# Shaping a nanobody against a MIP18 family-like domain

The surface this nanobody covers has three main features: an acidic helix and the loop after it, a second helix with exposed hydrophobic side chains, and the edge of a strand. They belong to a MIP18 family-like domain-containing protein from Bacilli.

Target sequence: MQEALKDKIMEQLEEVEDPELGVDIVNLGLVYEVDIDDSKNVEVTMTLTSIGCPLAGEIVEDVKKKLAPLEEVNDVHVNITFNPPWSKDRMSRLAKIALNVTD

Starting nanobody: EVQLVESGGGLVQPGGSLRLSCAASGFTSGISAMGWFRQAPGQEREFVALIYRRGSRADYEDSAKGRFTISRDNAKNTVYLQMNSLKPEDTGVYFCAAEGIRLLDEEGSLYWGQGTQVTVSS

The predicted pose of the binder on its target:
Amino acid sequence: MQEALKDKIMEQLEEVEDPELGVDIVNLGLVYEVDIDDSKNVEVTMTLTSIGCPLAGEIVEDVKKKLAPLEEVNDVHVNITFNPPWSKDRMSRLAKIALNVTD
Amino acid sequence: EVQLVESGGGLVQPGGSLRLSCAASGFTSGISAMGWFRQAPGQEREFVALIYRRGSRADYEDSAKGRFTISRDNAKNTVYLQMNSLKPEDTGVYFCAAEGIRLLDEEGSLYWGQGTQVTVSS
């Protein structure tokens, strides 16, 4: 039951793009965890490509905007962390290949 | 059990067309990206095209741009590759690839099909 909601949440998160890269935050590896409590409150734990990302607020707002219309979702909280820090190795492997991302 | 099944390969003359299909089954979570790779004898497997679940974004290797079109039916977990203006250089085994969603502490779930042969020859 919550796995089906989690997949719907992940589908919506794939609509949220990093504005610089044009790749969604899921395929970039920015989403670390999605937690759903018994009251259907959702916590998205995610990171940013750098600590000083000037677009952090825009991304967080877009996450909330994409998840709010889901009928099965109550409140949405976005938790930004840099532990562990992001690296390009967190990108989906197919996306990394397609964008010719190297170390 | 995850399976990727390719179809649509064959023998075609230069300038011809083929449409490849790849049906994915057995995924317990969403499939974030699907794509096509090809391998000629004695060569490494090379990227051809990728499409994301969103479907409006696709990436192509340079020689495929303008000739190949990747598309995806998310309800069927099926990806297609329309190949037009085929050249002898396009000859090879075409492999479907699919990647499941990956969160922190997950190893990743990249899967490959068995391949379908495409031969472009007079």

All structures and binding effects here are computed, not measured. Each mutant is made from the baseline, the best design so far, and compared with it. Mutations always refer to the nanobody, and they come in pairs, so their separate effects usually remain uncertain.

## The hydrophobic helix and its surroundings

What happens with G30R and A33Y in CDR1? Gly30 hydrogen-bonds through its backbone to target Asp7, and Ala33 rests on target Leu94. The predicted effect is strongly negative. No reliable binding pose emerges, so the cause is a guess, but tyrosine may be too large for alanine's space.

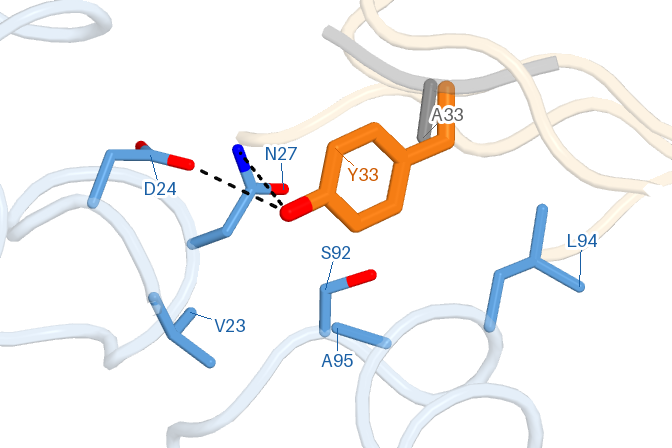
A33Y near target Asn27, Leu94 and Ala95, with the old side chain in gray, the new one in orange and target residues in blue. The close-ups each come from a single predicted structure, whose polar contacts are dashed; the text counts only contacts that most of the models share.

How about D59V with L110Q? Asp59 lies against target Ala98, and Leu110 against target Arg93 and Leu94. This pair has a large negative predicted effect. The complex cannot be modelled with confidence, though polar glutamine may be a poor cover for the target's leucine.

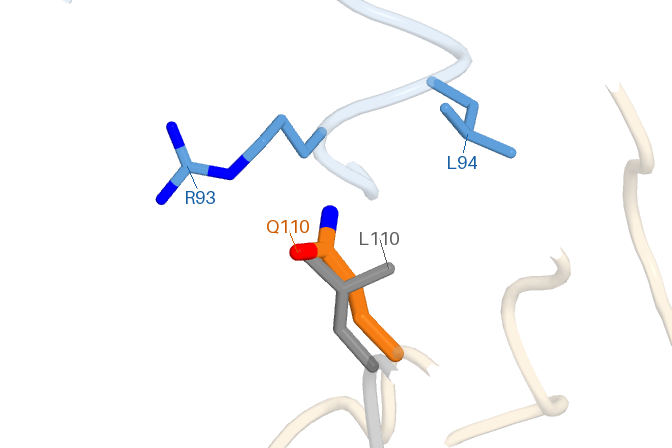
L110Q beside target Arg93 and Leu94.

What do Y52L and R57T do in CDR2? Tyr52 touches target Asn27 and Ala95, while Arg57 leans on target Val23. The prediction is negative. Leu52 keeps only target Asn27, and Thr57 trades its packing for a hydrogen bond to target Glu17. The smaller side chains probably cover this surface less well.

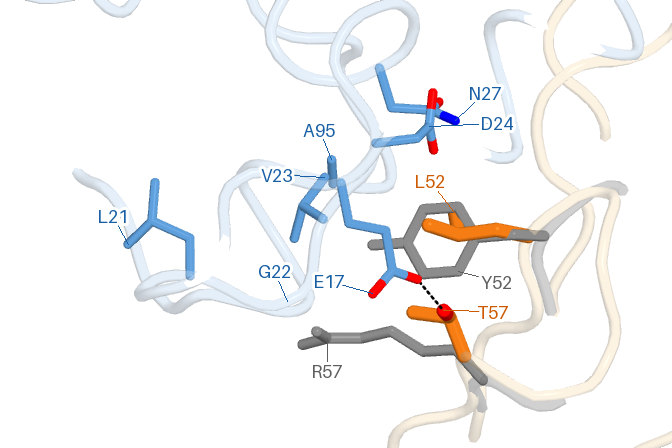
Y52L and R57T with target Glu17, Val23, Asn27 and Ala95.

And R57A with L110Y? Arg57 starts on target Val23, and Leu110 on target Arg93 and Leu94. The predicted effect is negative. Tyr110 keeps leucine's partners, whereas Ala57 merely grazes target Glu17, suggesting that arginine's reach is missed.

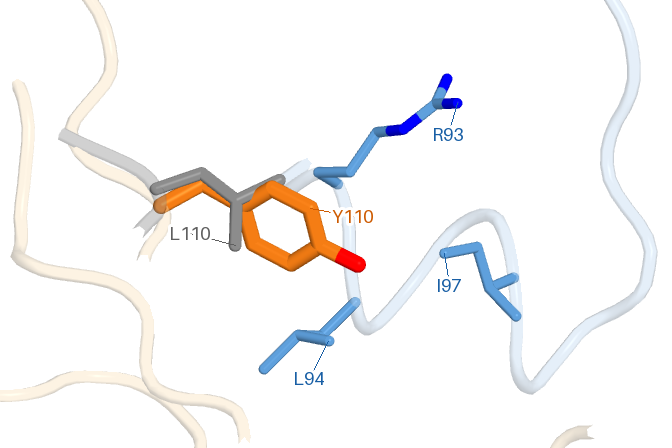
L110Y next to target Arg93, Leu94 and Ile97.

How do G30S and A33V fare? Gly30 offers its backbone to target Asp7, and Ala33 meets target Leu94. The predicted effect is positive, and this mutant becomes the baseline. Ser30 hydrogen-bonds to target Glu11, Val33 stays on target Leu94, and the nanobody's Ser32 and Leu50 gain contacts with target Glu14 and Ala95, respectively. Valine may fill a space that tyrosine overfills, although serine could share the credit.

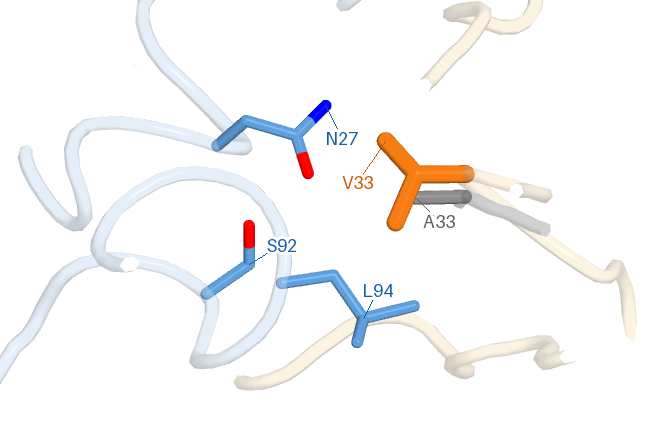
A33V among target Asn27, Ser92 and Leu94.

## CDR2 and its neighboring loops

What follows from L50G and R54K? Leu50 spans target Leu94, Ala95 and Ala98, and Arg54 forms salt bridges with target Glu15 and Glu17. The computed effect is negative. Gly50 has no lasting contact, and Lys54 touches both glutamates without those salt bridges. Lost hydrophobic packing and poorer charge pairing could each contribute.

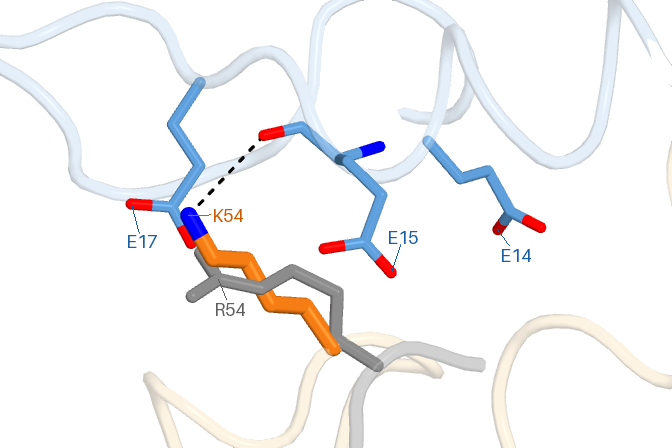
R54K facing target Glu14, Glu15 and Glu17.

What if Y52A accompanies L104K? Tyr52 contacts target Val23, Asn27 and Ala95. In CDR3, Leu104 pairs backbones with target Tyr32 and nestles against that residue and target Pro84. The predicted effect is sharply negative, and no dependable pose is found. Removing a ring and putting charge in a hydrophobic site may weaken separate anchors at once.

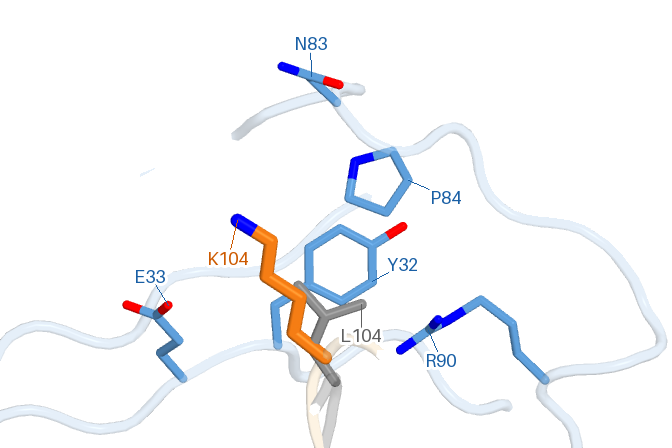
L104K near target Tyr32, Glu33, Pro84 and Arg90.

How does the interface take L50S and A97L? Leu50 covers target Leu94, Ala95 and Ala98, and Ala97, at the base of CDR3, also touches target Leu94. The result is a large negative predicted effect. Both new residues contact only that leucine, while the nanobody's Phe47 and Tyr52 lose target Ala98 and Ala95, respectively. Moving bulk from one position to the other seems to unseat the helix.

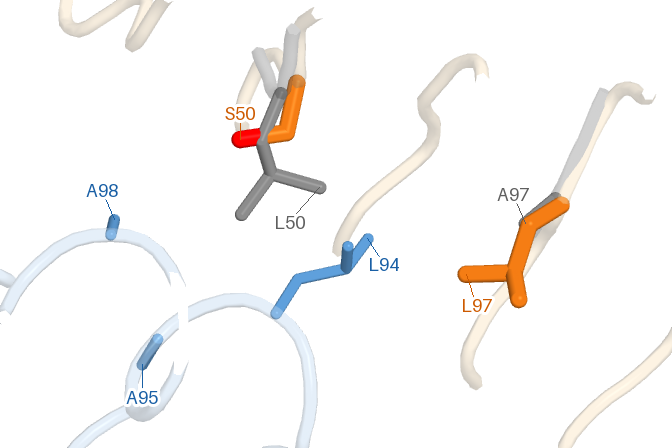
L50S and A97L around target Leu94, Ala95 and Ala98.

What about S32H with D59V? Ser32 hydrogen-bonds to target Glu14 and Asn27, and Asp59 sits on target Ala98. The prediction is strongly negative. His32 touches target Asn27 but makes neither bond, and Val59 reaches target Ala98 and Thr102. That added contact apparently cannot offset the disturbance to CDR1 or the loss of aspartate.

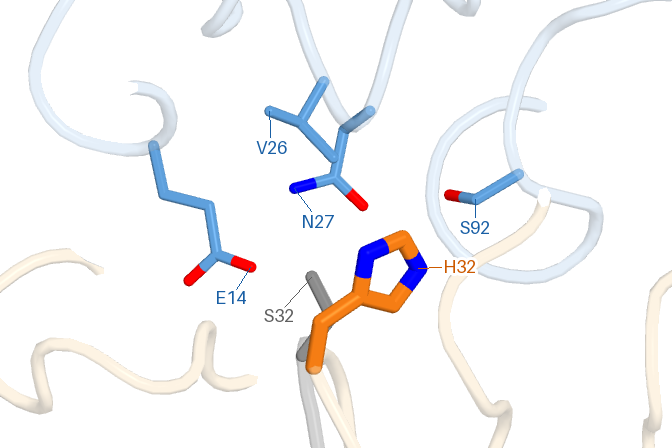
S32H beside target Glu14, Val26 and Asn27.

Where do R54M and D59Y lead? Arg54 pairs with target Glu15 and Glu17, and Asp59 touches target Ala98. Their predicted effect is heavily negative. Met54 still meets target Glu15, and Tyr59 target Ala98. Neutral methionine cannot form salt bridges, a likely cost even though the nanobody's Arg57 picks one up with target Glu17.

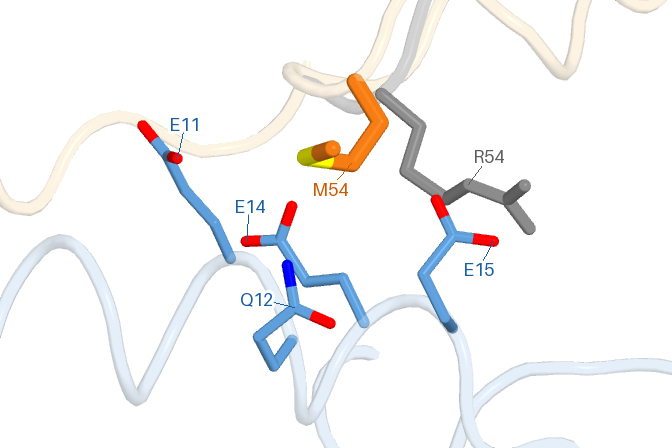
R54M near target Glu11, Glu14 and Glu15, with the old binder laid onto the new pose.

What comes of S30N and D59Y? Ser30 hydrogen-bonds to target Glu11, while Asp59 borders target Ala98. The modelled effect is negative. Asn30 holds no stable contact, and although Tyr59 adds target Leu99, the nanobody's Leu50 loses target Ala95. A larger side chain may gain contact at its neighbors' expense.

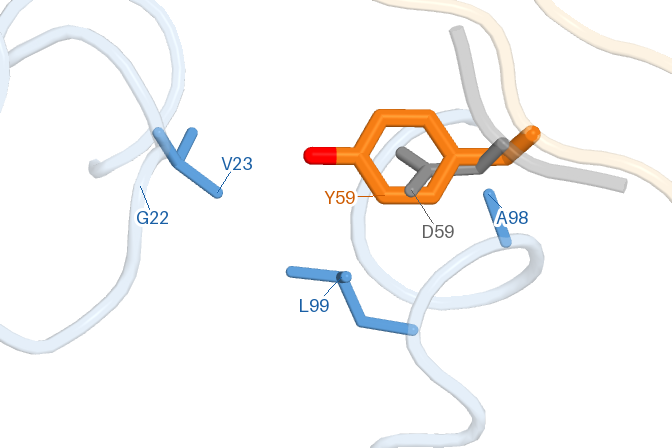
D59Y with target Gly22, Val23, Ala98 and Leu99.

## The acidic helix

How do R54E and R57S play out? Arg54 bridges to target Glu15 and Glu17, and Arg57 hydrogen-bonds to the backbone of target Leu21 and Gly22. The predicted effect is negative. Ser57 keeps only the bond to target Gly22, and Glu54 brings a like charge close to target Glu15, which probably repels it.

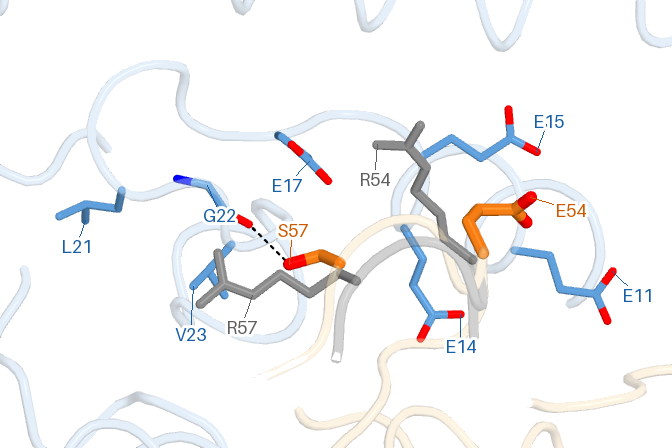
R54E and R57S with target Glu15, Glu17, Leu21 and Gly22.

What changes with R54Y and A97L? Arg54 pairs with target Glu15 and Glu17, and Ala97 abuts target Leu94. Together they have a negative predicted effect. Tyr54 lies along target Glu11, Glu14 and Glu15, bonding to the backbone of the first, and Leu97 stays on target Leu94. Broad contact seems no substitute for opposite charge, though the leucine may also crowd its site.

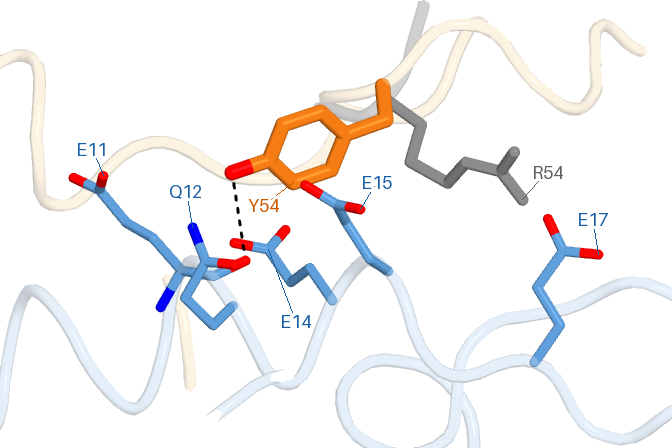
R54Y alongside target Glu11, Glu14 and Glu15.

And S32I with R53Y? Ser32 hydrogen-bonds to target Glu14 and Asn27, and Arg53 forms salt bridges with target Glu11 and Glu14. The predicted effect is positive, so both mutations join the baseline. Ile32 fits against target Glu14, Val26 and Asn27, with a backbone hydrogen bond to the asparagine. Tyr53 only brushes target Glu14, but the nanobody's Arg54 shifts to take over the salt bridges to target Glu11 and Glu14. The gain plausibly comes from adding packing while those charges stay paired.

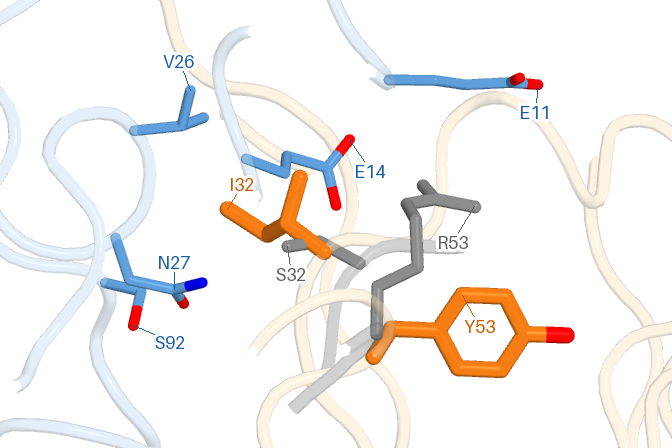
S32I and R53Y with target Glu11, Glu14, Val26 and Asn27.

## The strand edge and the two helices

What do Y53S and L104I bring? Tyr53 skims target Glu14, while Leu104 holds target Tyr32 and Pro84. The prediction comes out negative. Ser53 hydrogen-bonds to target Glu14, and Ile104 keeps leucine's contacts while adding target Glu33 and Arg90. These gains do not explain the result. Losses elsewhere might, including the salt bridge from nanobody Glu99 to target Arg93.

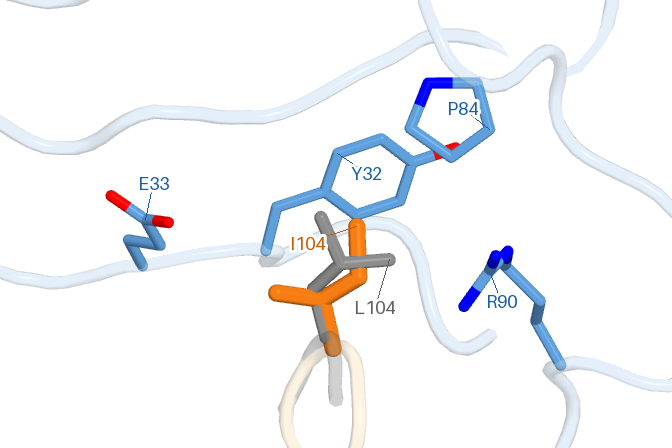
L104I among target Tyr32, Glu33, Pro84 and Arg90.

How do S29N and R54W compare with the baseline? Ser29 hardly reaches target Asp7 and Glu11, and Arg54 bridges to target Glu11 and Glu14. The computed effect is negative. Asn29 finds no consistent partner, and Trp54 covers both glutamates without balancing their charge, which is the likely cost.

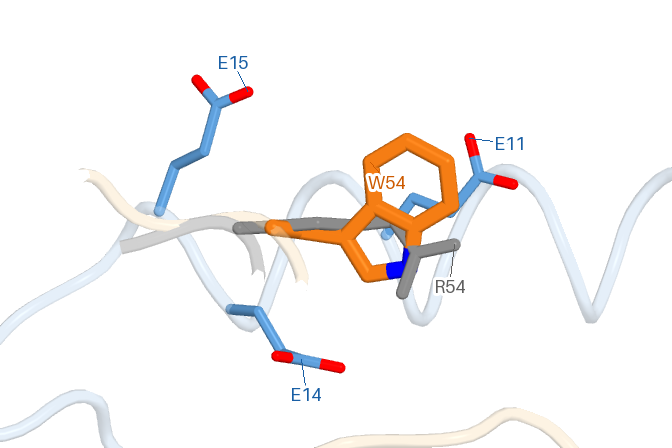
R54W facing target Glu11, Glu14 and Glu15.

What happens when G55T joins L104I? Gly55 is at the fringe of target Glu14 and Glu17, and Leu104 lies on target Tyr32 and Pro84. The predicted effect is roughly neutral, and the baseline stays. Thr55 meets target Glu17 and Ile104 again adds target Glu33 and Arg90, but nanobody Arg54 and Ser56 lose polar bonds to target Glu14 and Glu17, respectively. Gains and losses may cancel. Isoleucine looks tolerable here, which casts suspicion on Y53S in the earlier pair.

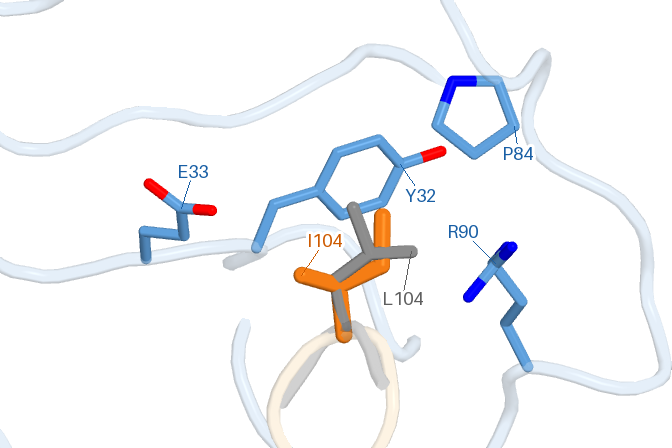
L104I, in the mutant carrying G55T, with target Tyr32, Glu33, Pro84 and Arg90.

What results from R54H and A97W? Arg54 pairs with target Glu11 and Glu14, and Ala97 touches target Leu94. The predicted effect is strongly negative. There is no trustworthy pose to inspect, but histidine is mostly uncharged at neutral pH, and tryptophan may leave the target's leucine too little room.

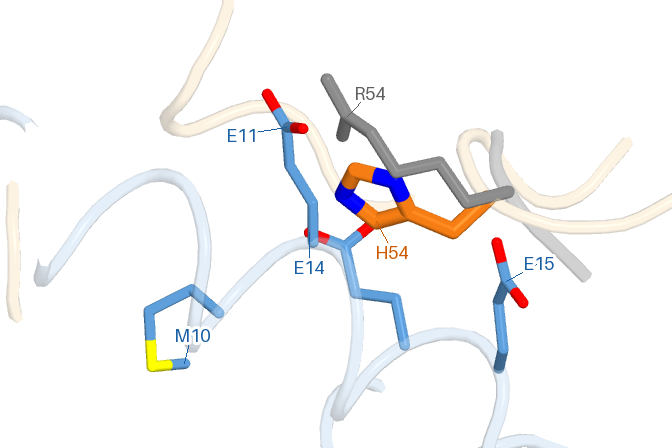
R54H near target Met10, Glu11, Glu14 and Glu15, with the mutant laid onto the earlier design's pose.

## The whole interface

The best design carries G30S, S32I, A33V and R53Y. Their combined predicted effect is strongly positive relative to the start, and the interface is modelled with confidence.

Final nanobody: EVQLVESGGGLVQPGGSLRLSCAASGFTSSIIVMGWFRQAPGQEREFVALIYYRGSRADYEDSAKGRFTISRDNAKNTVYLQMNSLKPEDTGVYFCAAEGIRLLDEEGSLYWGQGTQVTVSS

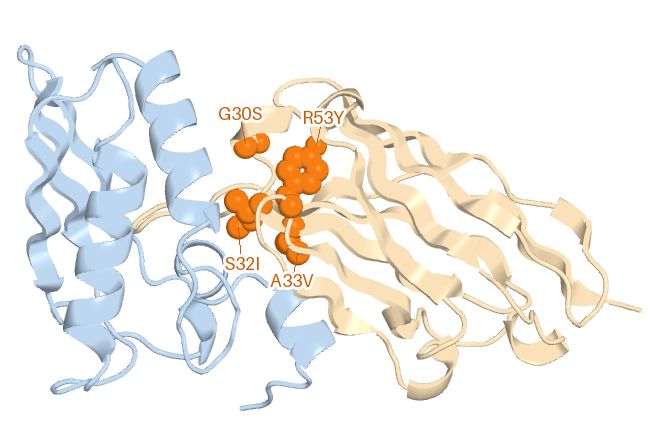
The final complex, with the target in pale blue, the nanobody in pale orange and side chains that differ from the start as orange spheres.

The predictions favor a close hydrophobic fit around target Leu94, Ile97 and Ala98, supplied by the nanobody's Val33, Phe37, Phe47, Leu50, Ala97 and Leu110. Size appears to matter: mutants that shrink Leu50, enlarge Ala97 or put tyrosine at position 33 all fare worse. Beside this patch, the favored nanobody keeps aromatic Tyr52, long Arg57 and small, polar Asp59, while its Glu99, never varied, bonds to the helix backbone.

At the acidic helix, the predictions favor arginine at nanobody position 54, where even the mutant with lysine falls short. Nearby, they favor hydrophobic Ile32 against target Val26, introduced together with Tyr53. At the strand edge, nanobody position 104 suits leucine or isoleucine, with its backbone paired to target Tyr32.

The changes to avoid, as far as paired mutations can show, are polar or charged replacements for the nanobody's interface leucines, negative charge facing the target's glutamates, and extra bulk that gains a contact while displacing others.